# Exploring a minibinder against an FH2 domain-containing protein

The target, an FH2 domain-containing protein from Heteroderinae (possibly one domain of it): MDHARCPYVEPKAPLPSYIKAALPNDVTAKIQQIQMDSNLNSEQKMERIDSIICDLPDTVIDQIPDPPRLAQLPAEVKQRVKQIERQHGKSFGTKFHEIMKYVDTLPDDTKSAAKGIFQ

The starting 93-residue binder: RRRRRRRRAEFLQRMARFVLASSPLMAAPFINIILDDAEDDEDDSEDGRRRRRLARQARRLFQAFLENPELAERRAPEFLRLLDDMLELGARR

Backbone model:
């Protein structure tokens, strides 16, 4: 066995169990490969992983519970935020701006709650 | 060049809060990527060593959150401050 030729590089942080339980195995493997790919910078890694997540079927996404703070928002608001997040071909910065622009249209109490959650 | 690094650090600070609050499938990969970037930084100055130390502290806390959701709720502000400080040190270069 030639150990000198095998990379011993383990991921510094594996994907959490709730992600691995929800995602097909080939998808989790692709995400981990991107995380460890030394040819990609951080922005390239994030955008490629976002593209993979945007391509997932709704049946997979629906298995993931809302984070507790997001669950406090009205269903209509949560649905719109998720819709914006699932758009293809847009950067994280663009999605954040679109979400905050949408939040600015909400009634004052809901607007304040959403700003406290996302900012 | 300095303005670009500062704007990037501010972007990443806002994005960390955003993904943790709203995007659980993206949150862990996003956090892992920015921590890996900081830990792999070979800057030997005092700021570089401090940045790597903060990244290791943030990673330990983040991994504890994944095992204990109640801890995550109590100590999220500490975690976010570690990330903020880590990202600000990266921008000084």
């Amino acid at each position: 066995m030639d150990h000198a030729r095998c990379p011993y590089v383990e991921p510094k942080a594996p994907l959490p169990s709730y992600i691995k339980a929800a995602l097909p195995n080939d998808v989790t493997a692709k995400i981990q490969q991107i995380q460890m790919d030394s040819n990609l910078n951080s922005e390239q890694k994030m955008e490629r992983i976002d593209s993979i997540i945007c391509d997932l079927p709704d049946t997979v996404i629906d298995q993931i519970p809302d984070p507790p703070r997001l669950a406090q928002l009205p269903a209509e608001v949560k649905q719109r935020v998720k819709q914006i997040e699932r758009q293809h071909g847009k950067s994280f910065g663009t999605k954040f701006h679109e979400i905050m622009k949408y939040v600015d249209t909400l009634p004052d109490d809901t607007k304040s709650a959403a700003k406290g959650i996302f900012q | 060049r300095r303005r670009r690094r500062r704007r990037r650090a501010e972007f990443l600070q806002r994005m960390a809060r955003f993904v943790l609050a709203s995007s659980p499938l993206m949150a862990a990969p996003f956090i892992n990527i920015i921590l890996d970037d900081a830990e792999d930084d070979e800057d030997d100055s005092e700021d570089g060593r401090r940045r790597r130390r903060l990244a290791r502290q943030a990673r330990r806390l983040f991994q504890a959150f994944l095992e204990n959701p109640e801890l995550a709720e109590r100590r999220a502000p500490e975690f976010l401050r570690l990330l903020d400080d880590m990202l600000e040190l990266g921008a000084r270069r």

The site is largely helical and hydrophobic. Binder helix 1 lies against target F92, F96, I99, I117 and F118, while helix 2 covers target Y18, M46, I49 and I53. Target K12, E43, D50 and E85 offer charged partners.

All structures and binding changes here are computed, not measured. Each candidate adds mutations to the template, the best design so far, initially the starting binder.

## Candidate 1

Problem: Does the L20→F/D40→H variant bind less well than the template?

Solution: Yes, it is predicted to bind far less well. Binder D40 forms a salt bridge with target K12, whereas histidine merely rests against it. Position 20 only grazes target P67 either way, so the lost charge pair is the likelier cause.

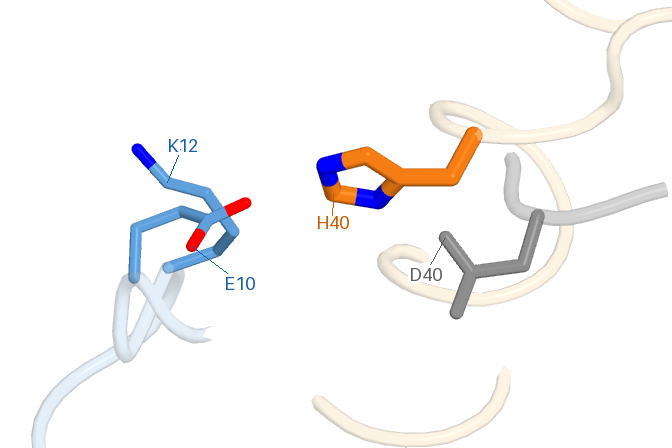
D40→H beside target E10 and K12, with the old side chain gray, the new one orange and target residues blue. These views use one predicted model apiece and draw its polar contacts as dashes; the text follows the consensus of the predictions, so the two can differ.

## Candidate 2

Problem: Is M26→V/I33→S expected to keep, gain or lose binding?

Solution: It is expected to lose a great deal. Valine keeps target D50 and F92 but gives up methionine's reach to M46, I49 and I53. Serine loses isoleucine's packing against target S42, K45 and M46. Both shorter side chains probably leave the interface underfilled.

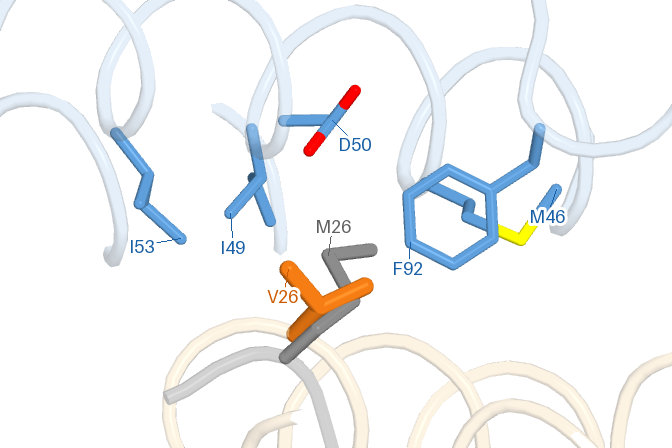
M26→V among target M46, I49, D50, I53 and F92.

## Candidate 3

Problem: Does the binder bind better with R14→Y/I33→F?

Solution: No, predicted binding is far worse, and the binder cannot be placed reliably. Binder R14 only skims target F96, while I33 nestles against target S42, K45 and M46, where a rigid ring may not fit.

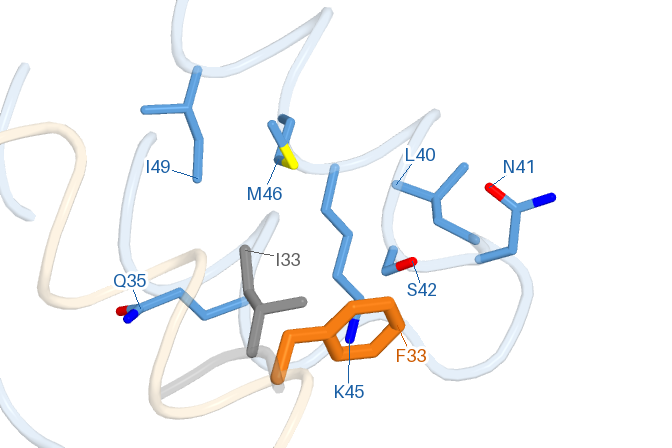
I33→F near target Q35, S42, K45 and M46.

## Candidate 4

Problem: Does P24→L/R59→Q improve binding, or is it a liability?

Solution: It is a severe predicted liability, leaving no trustworthy bound structure. In the template, P24 sits against target Y18, I64 and P67, with a backbone hydrogen bond to Y18. Binder R59 hardly meets target A13, so suspicion falls on losing proline, which may shape the start of helix 2.

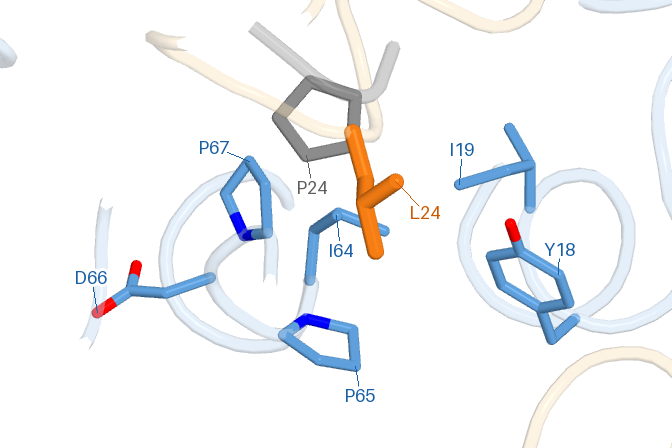
P24→L beside target Y18, I64 and P67.

## Candidate 5

Problem: How does I34→H/Q63→T affect the favorability of binding?

Solution: Computed favorability is about the same, so the template stays. Binder position 34 trades a glancing touch on target M46 for one on S42, and position 63 loses a faint contact with target A13. Both appear peripheral here.

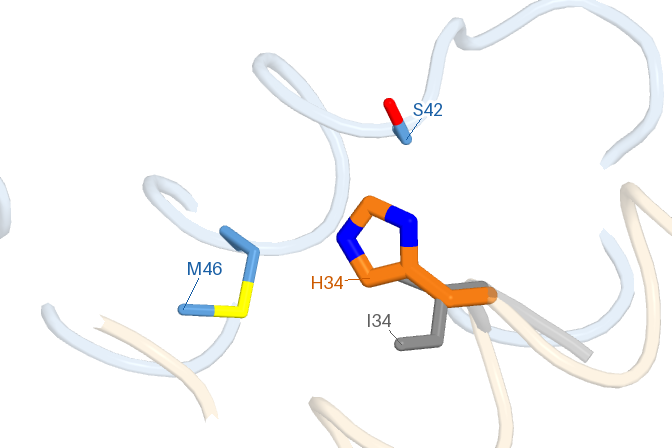
I34→H near target S42 and M46.

## Candidate 6

Problem: Does the F18→N/A21→Y variant bind less well than the template?

Solution: No, it is predicted to bind about as well, and is not adopted. Binder N18 gives up target E85 and I99 but hydrogen-bonds to the backbone of F118. Binder Y21 keeps target I117 and hydrogen-bonds to R69. New polar bonds may offset the lost packing.

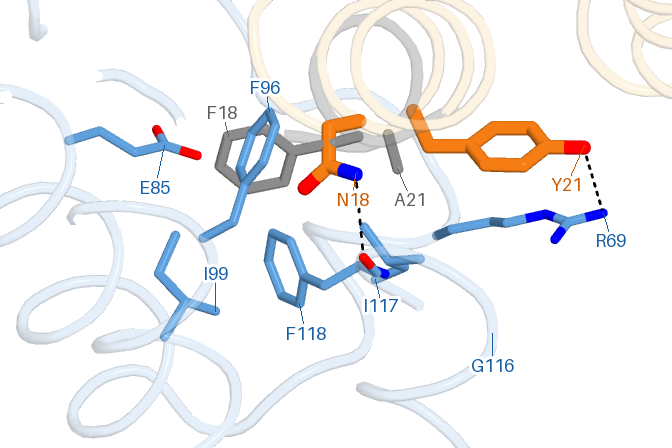
F18→N/A21→Y with target R69, E85, F96, I99, I117 and F118.

## Candidate 7

Problem: Should we expect A21→M/I33→T to keep, gain or lose binding?

Solution: A large loss is predicted. Binder M21 meets target I117 just as alanine does, but T33 retains only target S42, losing K45 and M46. Threonine is probably too small and polar for this patch.

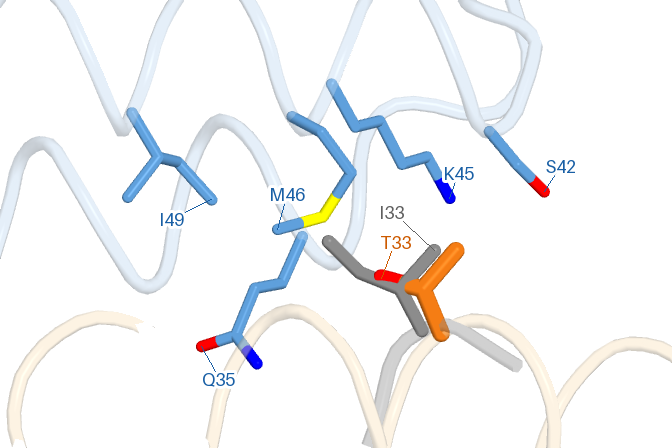
I33→T facing target S42, K45 and M46.

## Candidate 8

Problem: Is the target bound better with F18→L/D37→P?

Solution: No, modelled binding is about the same, and the template stands. Leucine lies against target F92, F96 and F118, plausibly a fair hydrophobic substitute. Binder D37 only brushes target S42, so proline has little contact to lose.

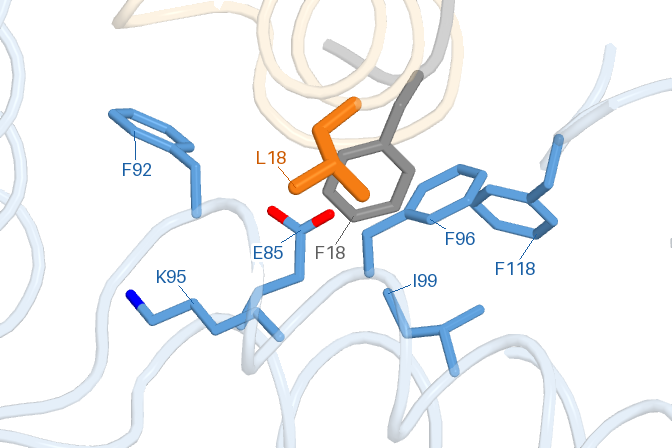
F18→L among target E85, F92, F96, I99 and F118.

## Candidate 9

Problem: Is F11→W/D37→E an improvement or a liability?

Solution: It improves predicted binding and becomes the template. Glutamate, one carbon longer than aspartate, reaches target S42 to form a hydrogen bond. The larger ring at binder position 11 shifts from target G93 to F92, which binder V19 and F30 now also contact. Either mutation could be responsible.

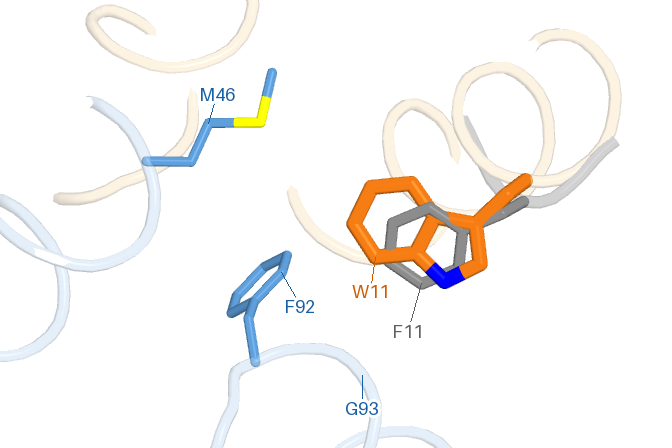
F11→W near target M46, F92 and G93.

## Candidate 10

Problem: What does S22→A/P29→I do to the favorability of binding?

Solution: Predicted favorability falls steeply. Alanine lacks the hydroxyl that bonds binder S22 to target E85. Isoleucine keeps proline's contacts with target L15, I31 and I49 and adds Q35, but its bulk may displace helix 2, since binder P24 loses its hydrogen bond to target Y18.

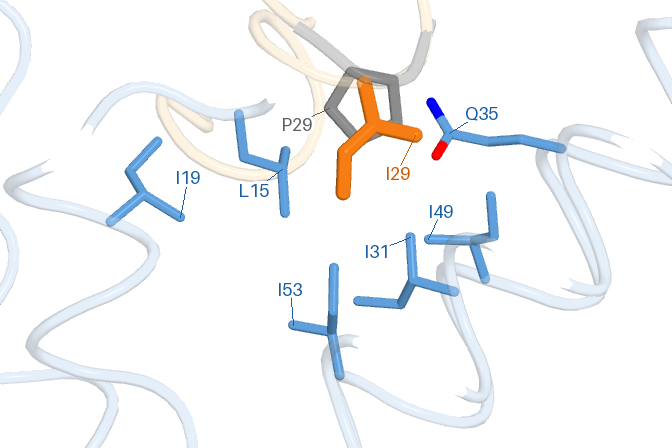
P29→I among target L15, I31, Q35 and I49.

## Candidate 11

Problem: Does the P29→G/E37→L variant bind less well than the template?

Solution: Yes, far less well by prediction, with no dependable binding geometry. Glycine removes the ring that fits against target L15, I31 and I49 and may loosen the helix. Leucine cannot reproduce glutamate's hydrogen bond to target S42.

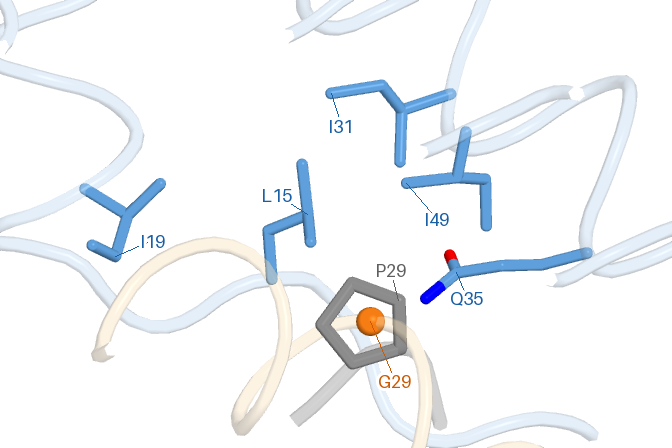
P29→G beside target L15, I31 and I49.

## Candidate 12

Problem: Is W11→Y/M26→Y likely to keep, gain or lose binding?

Solution: It is predicted to gain, and becomes the template, with E37 retained. Binder Y26 keeps methionine's packing against target I53 and F92 and adds hydrogen bonds to target D50 and the E85 backbone. Binder Y11 moves back to target G93. The ring and hydroxyl of Y26 seem suited to its mixed pocket, though neither mutation is tested alone.

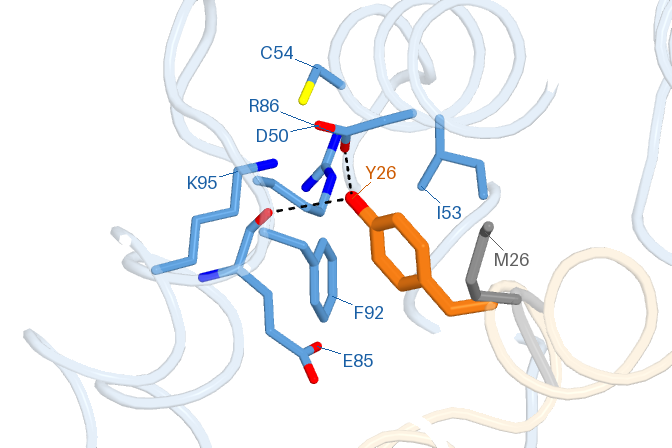
M26→Y among target D50, I53, E85 and F92.

## Candidate 13

Problem: Does the binder bind better with R17→D/I34→W?

Solution: No, the prediction is far worse, and the binder's placement is uncertain. In this template I34 rests on target M46, where tryptophan may be too bulky. Binder R17 scarcely reaches target F118 and Q119, so its contacts say little about the charge reversal.

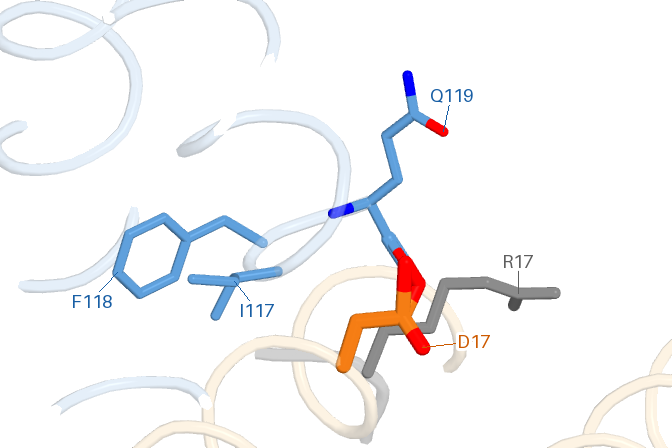
R17→D near target I117, F118 and Q119.

## Candidate 14

Problem: Does R59→M/E67→I help binding or hinder it?

Solution: It hinders predicted binding. Methionine removes a positive charge near target K12 and adds packing against A13, while binder position 67 loses only light touches on target P16 and S17. These local changes do not explain the decline, although binder F18 also loses target F118.

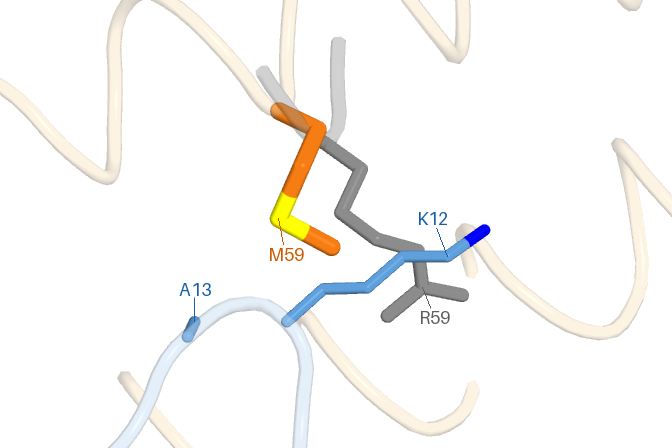
R59→M beside target K12 and A13.

## Candidate 15

Problem: How does the favorability of binding respond to Y11→F/P24→L?

Solution: Computed favorability drops sharply, and no credible complex emerges. The starting binder tolerates F11, whereas L24 also appears in candidate 4. This again implicates losing proline's fit against target Y18, I64 and P67.

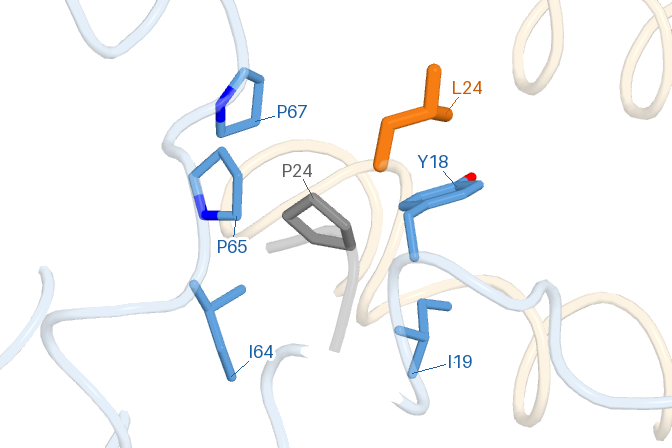
P24→L with target Y18, I19, I64, P65 and P67.

## Candidate 16

Problem: Does the R59→P/L66→H variant bind less well than the template?

Solution: Yes, predicted binding is weaker, although H66 keeps target P16 and hydrogen-bonds to the backbone of P14. Binder P59 still touches target K12 but may distort helix 3. Elsewhere, binder P24 loses target Y18, and binder F30 loses target I49.

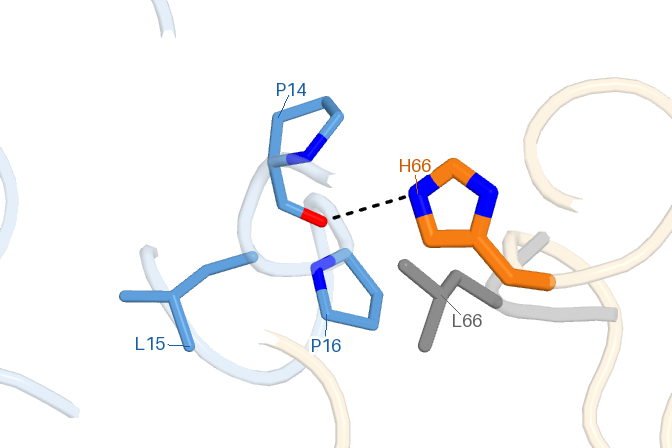
L66→H beside target P14, L15 and P16.

## What this target wants

The best design is candidate 12: RRRRRRRRAEYLQRMARFVLASSPLYAAPFINIILDEAEDDEDDSEDGRRRRRLARQARRLFQAFLENPELAERRAPEFLRLLDDMLELGARR

It carries F11→Y/M26→Y/D37→E and is predicted to bind far better than the start, with a confidently modelled interface.

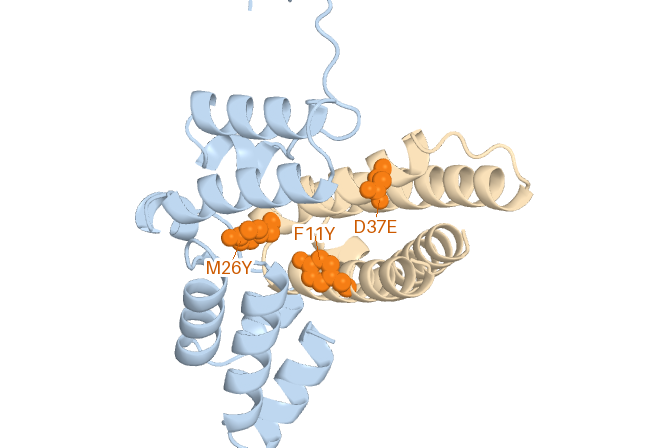
The final complex, with the target pale blue, the binder pale orange and the side chains of F11→Y/M26→Y/D37→E as orange spheres.

The predictions favor a hydrophobic face on binder helices 1 and 2, including M15, F18, L25 and F30, with an aromatic ring at 11 and some latitude at 18. They also favor polar groups that reach their partners: binder Y26 to target D50 and E85, binder S22 to target E85, binder E37 to target S42, and binder D40 to target K12.

Because mutations come in pairs, individual preferences remain inferences. Still, the predictions favor keeping the binder's compact prolines at 24 and 29 and its mid-sized, hydrophobic I33. They argue against shortening 26, putting small polar or aromatic residues at 33, placing tryptophan at 34, replacing R59, or giving up established polar bonds at 22, 37 and 40.